# Substitutions in a minibinder against a BON domain-containing protein

The target was a BON domain-containing protein from Planctomycetota.

Target sequence: MTSTPKQNMKVRVERSLQQLGYTDVTVTDQGDGQVTLTCIGLDRNDLCVLKAAIQSVVGVSSVKTKTK

Starting binder sequence: SIKAMIRILERAIRALKKLLKESPKHAKDIMLSIMILKKTKKLMKEELEENPGNDPGIDPKKVARAIVMQLRLNGLAEYAKVLEAQIN

Folding the sequences together gives this model.
């Protein structure tokens, strides 16, 4: 596989979300290591969990969360 | 609470720094683990500053478990155990 670091980063974020048990989260790669997580029905605890976990993923510089 | 999560992170960082001195053979992995915990601590401090009225609503055990999982995914499972021990 000859993917770029940006492509590998999104895959790593998606894998982390799956391992944490979050299935209703959409990952948007905003570029420059910026990631937006669009979440449905998650409370404050879950949002903090996602921010902390995903900010620790290699290649991620910042994380924003959006809720519906 | 976010303050409780910060205390857990600080305890884990101190334990890893002690382990770093005892196990220089694994220094690179231990330092990476410390860096991850320090990034998380900075994030938690920023969350506290942005939302001062929301601190009591955060369950530090859930946050800590997520970070344990991140350490495992990065091949740092042995050091994830150090964080797990602090969740008490």
């Amino acid at each position: 596989m000859t993917s770029t670091p940006k492509q590998n980063m999104k895959v790593r974020v998606e894998r982390s979300l799956q391992q944490l048990g979050y299935t209703d989260v959409t990952v948007t790669d905003q570029g420059d290591g910026q990631v937006t997580l669009t979440c449905i029905g998650l409370d404050r605890n879950d949002l903090c969990v996602l921010k902390a976990a995903i900010q620790s993923v290699v290649g991620v510089s910042s994380v924003k969360t959006k809720t519906k | 609470s976010i303050k409780a999560m910060i205390r857990i992170l600080e305890r884990a960082i101190r334990a890893l720094k002690k382990l770093l001195k005892e196990s220089p053979k694994h220094a690179k992995d231990i330092m990476l683990s410390i860096m991850i915990l320090k990034k998380t601590k900075k994030l938690m401090k920023e969350e506290l500053e942005e939302n001062p009225g929301n601190d009591p609503g955060i369950d530090p055990k859930k946050v800590a478990r997520a970070i344990v999982m991140q350490l495992r995914l990065n091949g740092l499972a042995e050091y994830a155990k150090v964080l797990e021990a602090q969740i008490n």

Nothing was measured in the laboratory; all structures and effects on binding are computed predictions.

## Trial 1: Ile58 to Ser

Binder Ile58, a loop residue resting against target Asn45 and Cys48, was changed to Ser. The substitution was predicted to weaken binding and was dropped. The variant could not be placed on the target with confidence, so its contacts were unknown. A small polar side chain probably could not replace the packing that isoleucine supplied.

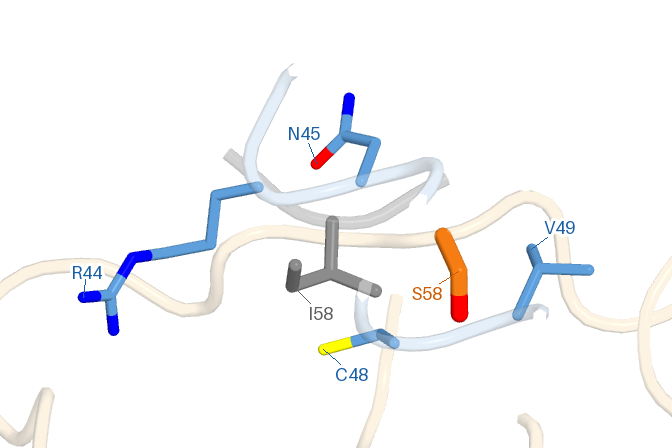
Binder Ile58 to Ser, with the old side chain in gray, the new one in orange, and target Arg44, Asn45, Cys48 and Val49 in blue. The close-ups each come from a single predicted structure, whose polar contacts are dashed; a bond that most other predictions lack is treated as absent in the text.

## Trial 2: Val63 to Ile

In the binder's third helix, Val63 lay against target Val49 and was replaced by Ile. Predicted binding stayed about the same, so valine was retained. Ile63 also met target Val49, which suggests that there was room for an extra carbon but little to gain from it.

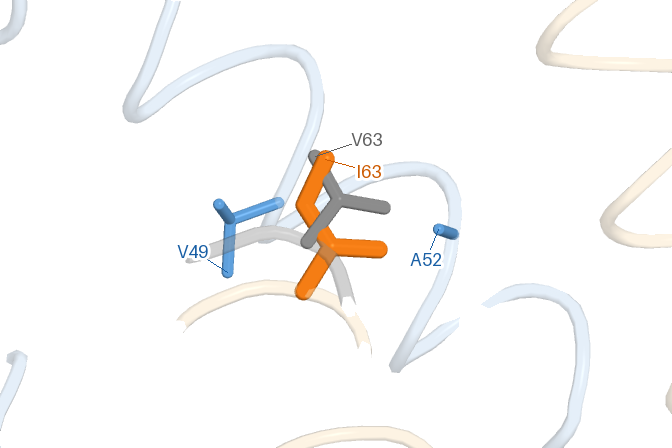
Binder Val63 to Ile, beside target Val49 and Ala52.

## Trial 3: Asn51 to Trp

Trp took the place of binder Asn51, a loop residue that only grazed target Arg44. This made little difference to predicted binding and was not kept. The indole ring did lie against target Arg44, but added bulk beside that charged residue apparently brought no net benefit.

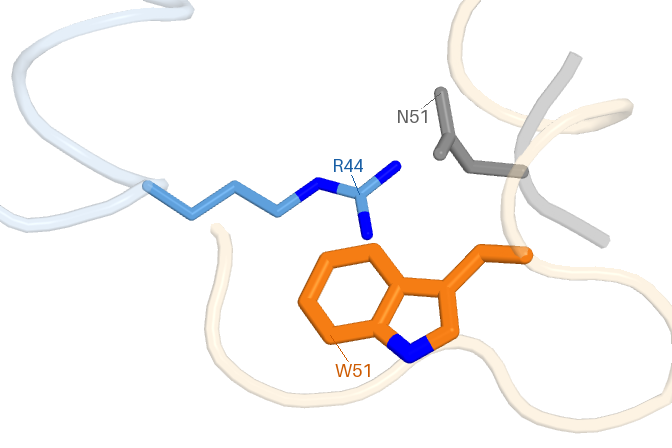
Binder Asn51 to Trp, with target Arg44.

## Trial 4: Glu47 to Val

Glu47, in the binder's second helix, formed a salt bridge with target Lys51 and was changed to Val. Binding was predicted to be essentially unchanged, and glutamate stayed. Val47 made no lasting contact with the target. The lost bridge may have been worth little, as is common when water competes for both charges.

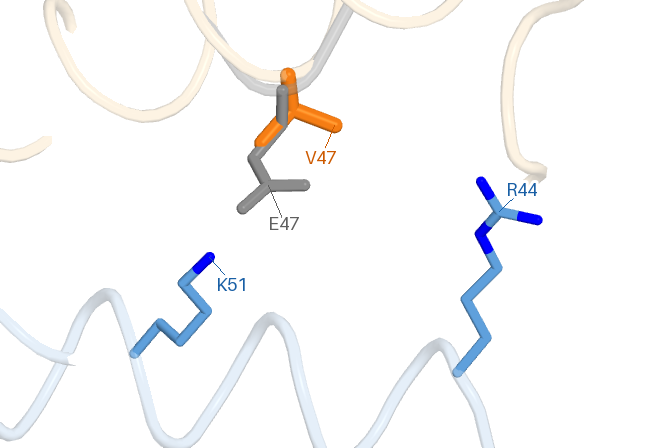
Binder Glu47 to Val, near target Arg44 and Lys51.

## Trial 5: Asp59 to Leu

Binder loop residue Asp59, whose backbone was hydrogen-bonded to target Asn45, became Leu. The substitution was predicted neither to strengthen nor to weaken binding appreciably, and was set aside. Leu59 packed against target Asn45 in place of the hydrogen bond, so one modest interaction may have been traded for another.

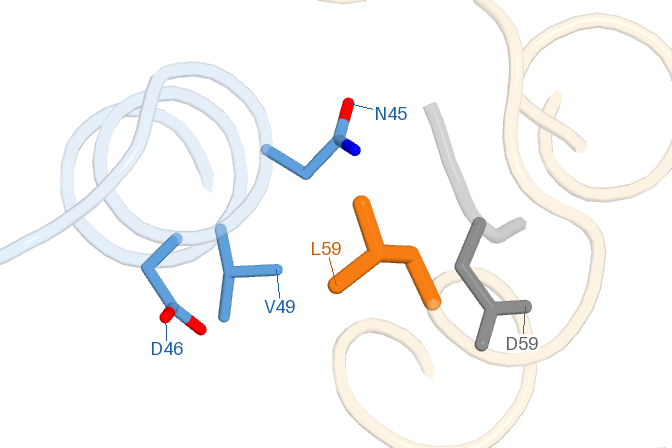
Binder Asp59 to Leu, with target Asn45, Asp46 and Val49.

## Trial 6: Asn54 to Gly

Asn54, in a binder loop and without a persistent target contact, was replaced by Gly. Predicted binding hardly moved, leaving the starting sequence as the best design so far. Gly54 did not engage the target either, and the position seemed to contribute little to the interface.

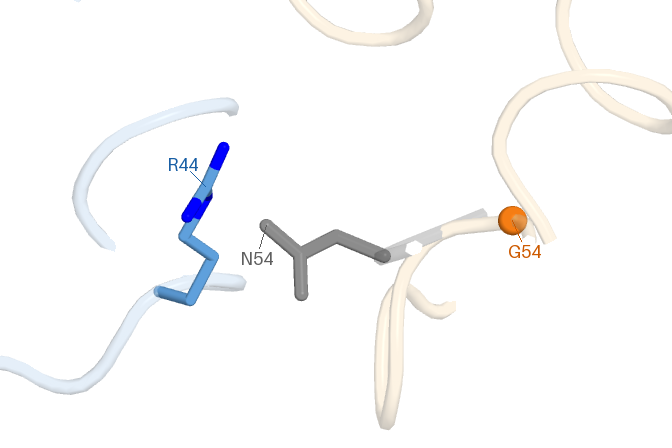
Binder Asn54 to Gly, shown with target Arg44.

## Trial 7: Asn74 to Glu

Asn74, in the binder's third helix, lightly touched target Ser56 and Val58 and was changed to Glu. This was predicted to strengthen binding, and the variant became the best design so far.

Glu74 formed a salt bridge with target Arg12 and packed against target Val57 and Val58. Its longer side chain probably helped by carrying a negative charge to the arginine while covering the valines. Elsewhere, binder Thr40 gained contact with target Ala52, binder Lys39 lost its hydrogen bond to the backbone of target Gln55, and binder Gln70 left target Ala53.

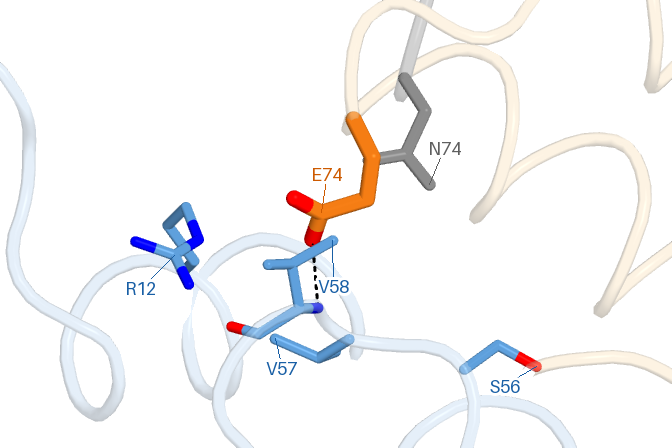
Binder Asn74 to Glu, among target Arg12, Ser56, Val57 and Val58.

## Trial 8: Glu74 to Leu

The binder's new Glu74, paired with target Arg12 and lying on target Val57 and Val58, was exchanged for Leu. Leucine was predicted to weaken binding, so glutamate remained. Of those partners Leu74 kept only Val58, suggesting that hydrophobic contact could not make up for the salt bridge. Other packing shifted too: binder Leu43 replaced binder Thr40 against target Ala52, while binder Ile58 and Met69 lost target Arg44 and Leu20, respectively.

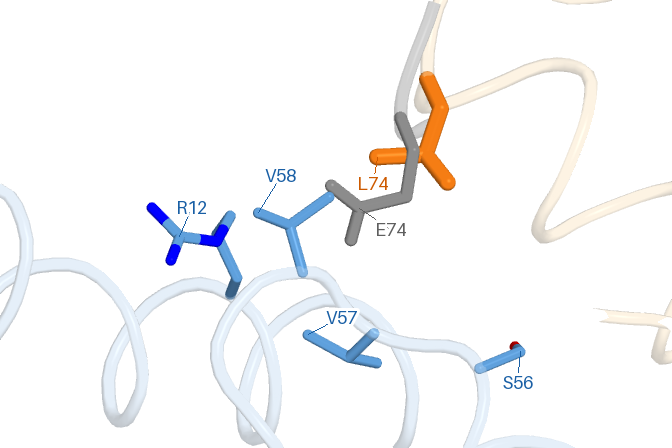
Binder Glu74 to Leu, with target Arg12, Ser56, Val57 and Val58.

## Trial 9: Ile58 to Leu, Gln70 to Met and Leu73 to Phe

Three binder residues changed together. Loop residue Ile58, then touching target Arg44, Asn45 and Cys48, became Leu. In the third helix, Gln70, hydrogen-bonded to target Ser16 and resting on target Ser56 and Val57, became Met, and Leu73, against target Ser16 and Gln19, became Phe. The set left predicted binding about level and was not adopted.

On the target, Leu58 still reached Asn45 and Cys48, Met70 lay against Ser16 and Ala53 without the hydrogen bond, and Phe73 met only Gln19. Among other shifts, binder Lys39 regained its bond to target Gln55 and binder Glu74 lost target Val57. Gains and losses may have cancelled, but the individual effects could not be separated.

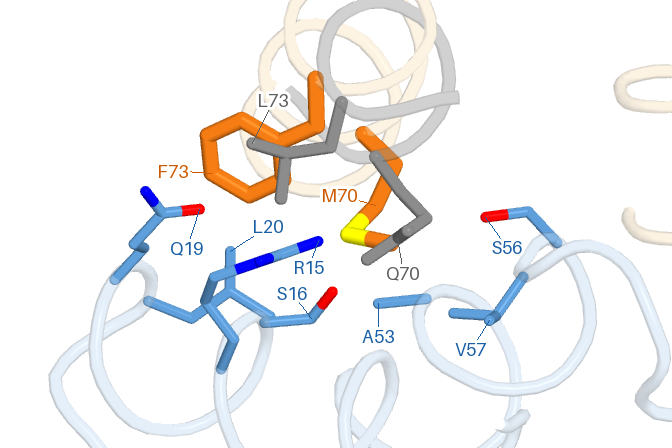
Binder Gln70 to Met and Leu73 to Phe, with target residues including Ser16, Gln19, Ala53, Ser56 and Val57.

## Trial 10: Ile67 to Phe

Binder Ile67, in the third helix, sat against target Ala52 and was replaced by Phe. The substitution was predicted to weaken binding greatly and was discarded. No reliable bound arrangement emerged. Packing against an alanine tends to bring helices close together, so there was probably too little room for an aromatic ring.

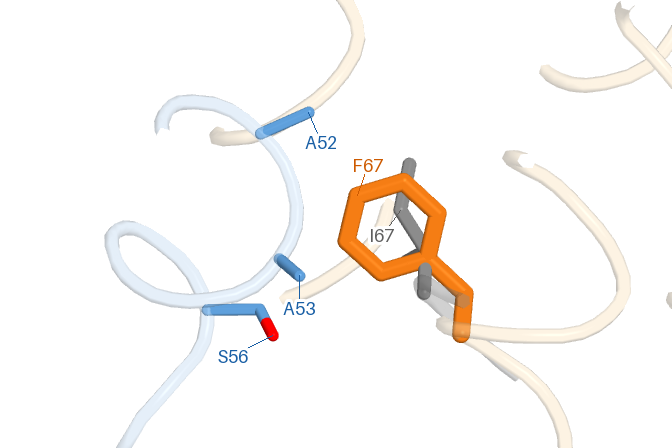
Binder Ile67 to Phe, beside target Ala52, Ala53 and Ser56.

## Trial 11: Ala66 to Ile

Ala66, in the binder's third helix, made glancing contact with target Leu20, Val49 and Ala53 and was changed to Ile. Predicted binding weakened, and alanine was kept.

Ile66 packed against target Leu20 and Ala53, and binder Met44 reached target Ala52. However, binder Ile58, Asp59 and Lys62 lost their respective interactions with target Arg44, Asn45 and Asp46. The larger, branched side chain may have propped open the neighbouring part of the interface.

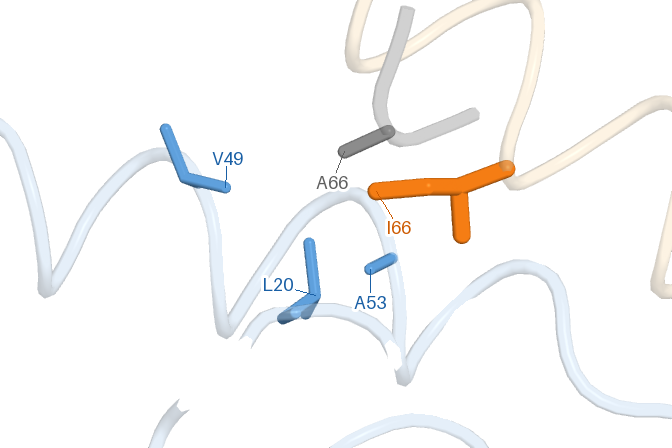
Binder Ala66 to Ile, with target Leu20, Val49 and Ala53.

## Trial 12: Glu74 to Lys

Lys was substituted for binder Glu74, the third-helix partner of target Arg12, Val57 and Val58. Reversing the charge was predicted to weaken binding severely, and the best design so far stood. The variant's position on the target was too uncertain to assign contacts. Most likely, attraction to target Arg12 had turned into repulsion.

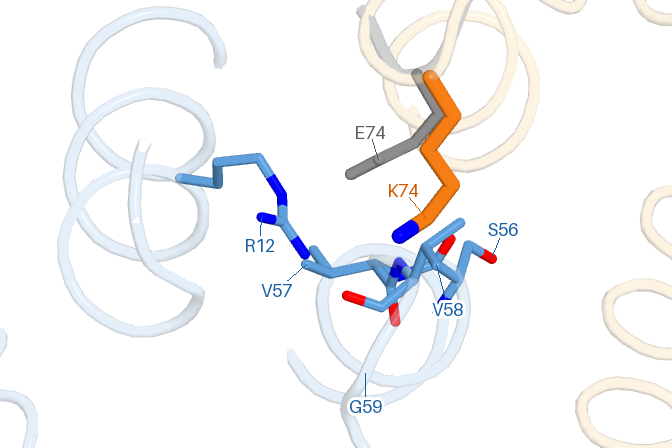
Binder Glu74 to Lys, with the variant overlaid on the earlier design's pose near target Arg12, Ser56, Val57, Val58 and Gly59.

## Trial 13: Lys62 to Arg

Binder Lys62, in the third helix, formed a salt bridge with target Asp46 and leaned on target Val49. Changing it to Arg was predicted to strengthen binding, and the substitution was carried forward alongside Glu74. Arg62 preserved both interactions and added a hydrogen bond to target Tyr22. The likely advantage was the broad guanidinium group, which keeps the positive charge and can serve several partners at once.

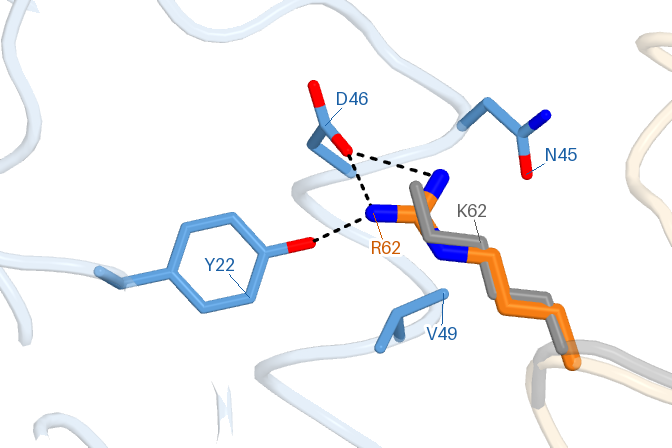
Binder Lys62 to Arg, with target Tyr22, Asn45, Asp46 and Val49.

## Trial 14: Leu73 to Pro

Leu73, in the binder's third helix, by now only brushed target Ser16 and Gln19, and it was replaced by Pro. The prediction was for weaker binding, so leucine stayed. Pro73 made just a faint contact with target Arg15, while binder Glu74 lost target Val57 and binder Gln70 gained target Ala53. Proline lacks the backbone hydrogen that a helix uses for bonding, and it may have distorted the turn carrying binder Glu74.

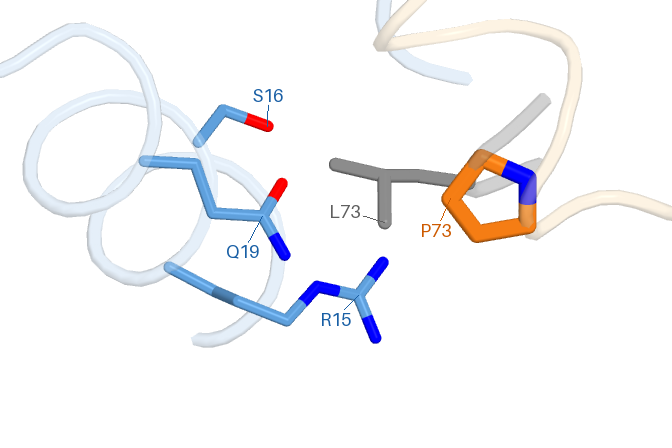
Binder Leu73 to Pro, near target Arg15, Ser16 and Gln19.

## Trial 15: Ala66 to Ile

Binder Ala66, still in light contact with target Leu20, Val49 and Ala53, was again changed to Ile, now with binder Arg62 one helical turn away. The substitution was predicted to weaken binding sharply and was rejected. Ile66 packed against target Leu20, but binder Arg62 lost its hold on target Tyr22, Asp46 and Val49. As in trial 11, bulk here appeared to push binder position 62 off its partners, and arginine perhaps had more to lose than lysine.

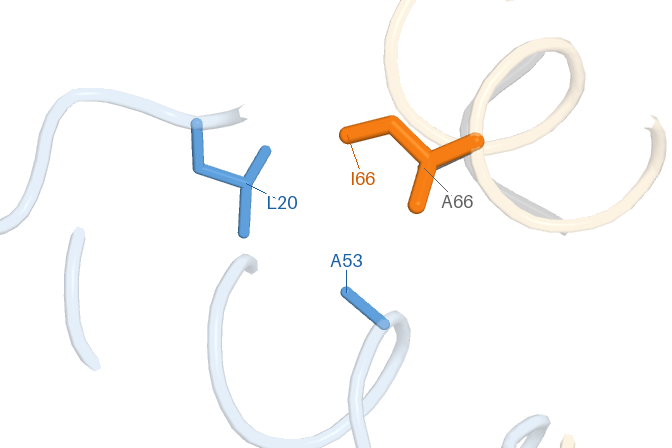
Binder Ala66 to Ile, with the old binder overlaid on the new pose beside target Leu20 and Ala53.

## Trial 16: Ile67 to Lys

Binder Ile67, the third-helix residue facing target Ala52, was changed to Lys. A large weakening of binding was predicted, and isoleucine was retained. The complex could not be modelled with confidence. Burying a charge against a nonpolar patch is costly, and together with trial 10 the result suggested a need for a compact hydrophobic side chain.

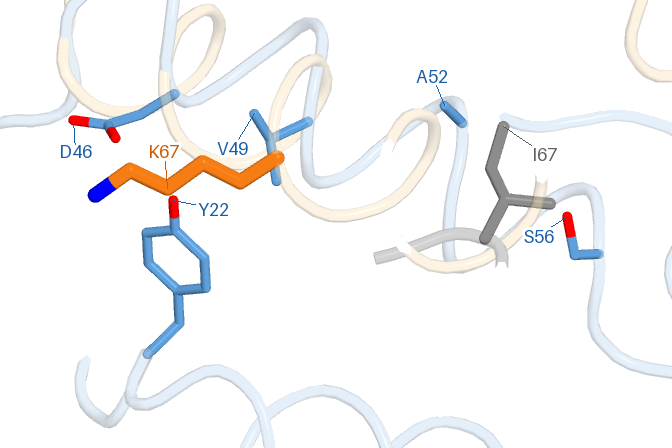
Binder Ile67 to Lys, with the variant overlaid on the earlier design's pose among target Tyr22, Asp46, Val49, Ala52 and Ser56.

## Trial 17: Glu74 to Asn

Binder Glu74, bridged to target Arg12 and packed against target Val57 and Val58, was returned to the original Asn. This was predicted to weaken binding by a wide margin and was not kept.

Asn74 touched only target Val58. Binder Thr40, Arg62 and Gln70 each lost some packing, and new contacts from binder Lys39, Leu43 and Met44 evidently did not compensate. With Asn, Leu and Lys all trailing Glu, the negative charge facing target Arg12 was the likeliest explanation.

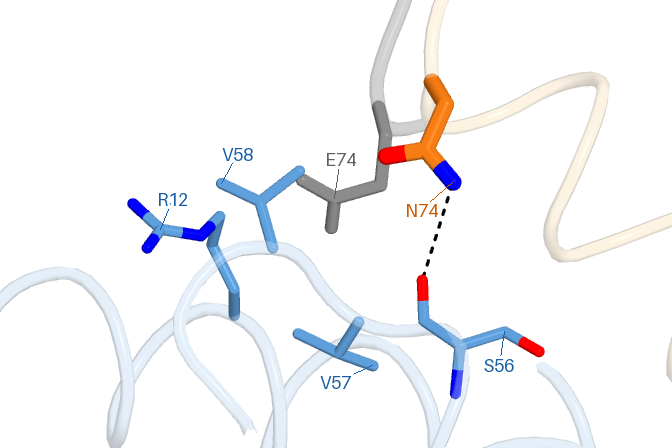
Binder Glu74 to Asn, with target Arg12, Ser56, Val57 and Val58.

## Trial 18: Asn51 to Asp

Binder loop residue Asn51, in marginal contact with target Arg44, became Asp. The substitution was predicted to strengthen binding and joined Arg62 and Glu74 in the best design so far.

Asp51 formed a salt bridge with target Arg44, and binder Lys39 gained hydrogen bonds with target Gln55 and the backbone of target Val57. Since Asp is nearly the same size as Asn, and Trp had made little difference in trial 3, charge probably mattered more here than contact area.

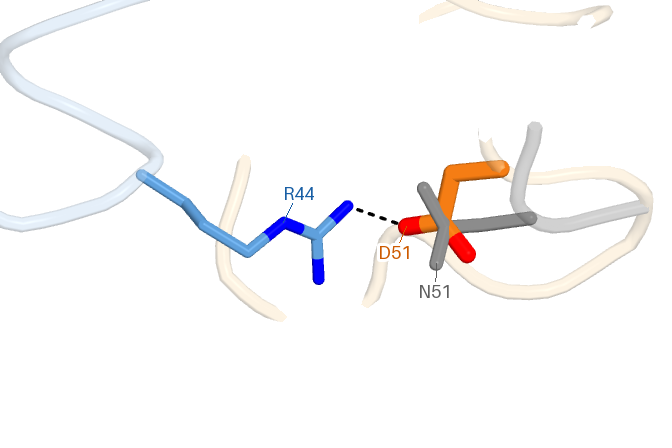
Binder Asn51 to Asp, beside target Arg44.

## Trial 19: Ile2 to Leu, Thr40 to Val and Val63 to Ile

Each binder helix received one substitution. In the first, Ile2, which had no stable target contact, became Leu. In the second, Thr40, resting on target Ala52 and hydrogen-bonded to target Ser56, became Val. In the third, Val63, against target Cys48 and Val49, became Ile. Together they were predicted to strengthen binding, and all three were kept.

Leu2 just reached target Arg44 and Cys48, Val40 packed against target Ala52 and Gln55, and Ile63 kept the partners valine had. Binder Glu47 gained a backbone hydrogen bond to target Arg44, while binder Lys39 lost its recently gained hydrogen bonds. Closer hydrophobic packing was a plausible cause, but no single substitution could be credited. Val63 to Ile alone had been neutral in the starting design.

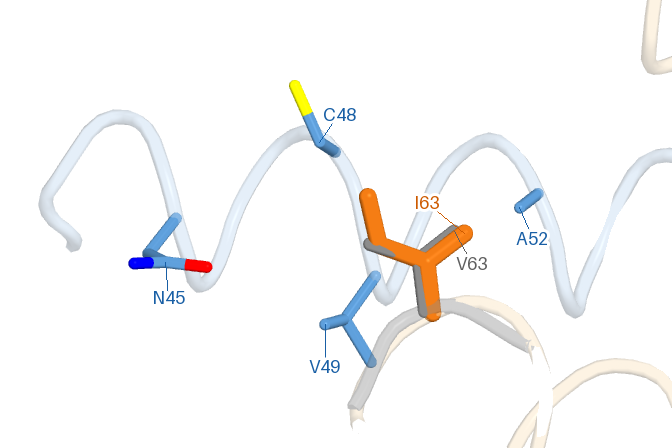
Binder Val63 to Ile, with target Asn45, Cys48, Val49 and Ala52.

## The resulting design

The best design overall came from trial 19 and carried Ile2 to Leu, Thr40 to Val, Asn51 to Asp, Lys62 to Arg, Val63 to Ile and Asn74 to Glu. It was predicted to bind far more strongly than the starting design, and its interface was modelled with confidence.

Final binder sequence: SLKAMIRILERAIRALKKLLKESPKHAKDIMLSIMILKKVKKLMKEELEEDPGNDPGIDPKRIARAIVMQLRLEGLAEYAKVLEAQIN

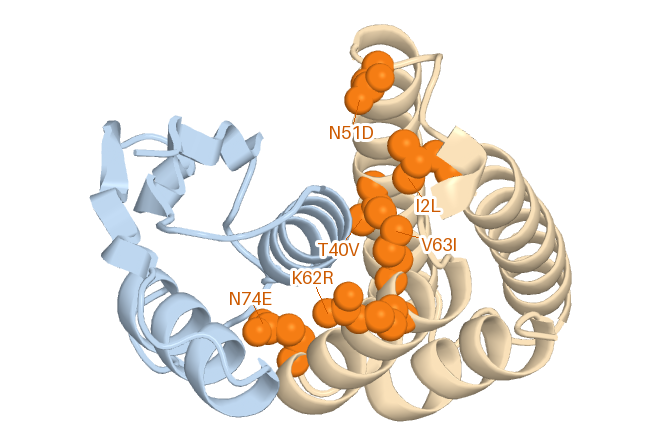
The whole final complex, with the target in pale blue, the binder in pale orange and the side chains that differ from the start as orange spheres.

## What this target wants from a binder

The predictions favored complementary charges around a closely fitted hydrophobic centre. The best-supported choice was Glu at binder position 74, facing target Arg12. Asp was favored at binder position 51, opposite target Arg44, and Arg at binder position 62, reaching target Asp46 and Tyr22. Not every salt bridge counted equally, since the one from binder Glu47 to target Lys51 could be removed from the starting design at little predicted cost.

In the centre, the favored design set aliphatic side chains against target Cys48, Val49 and Ala52. These were Ile at binder position 67, Ile or Val at 63, and Val at 40, the last tested only in combination. Binder position 66 did better with small Ala than with Ile, and loop position 58 suited a hydrophobic residue.

The predictions argued against an aromatic ring or a positive charge at binder position 67, extra bulk at 66, Ser at 58, Pro in the helix at 73, and a neutral or positive side chain at 74.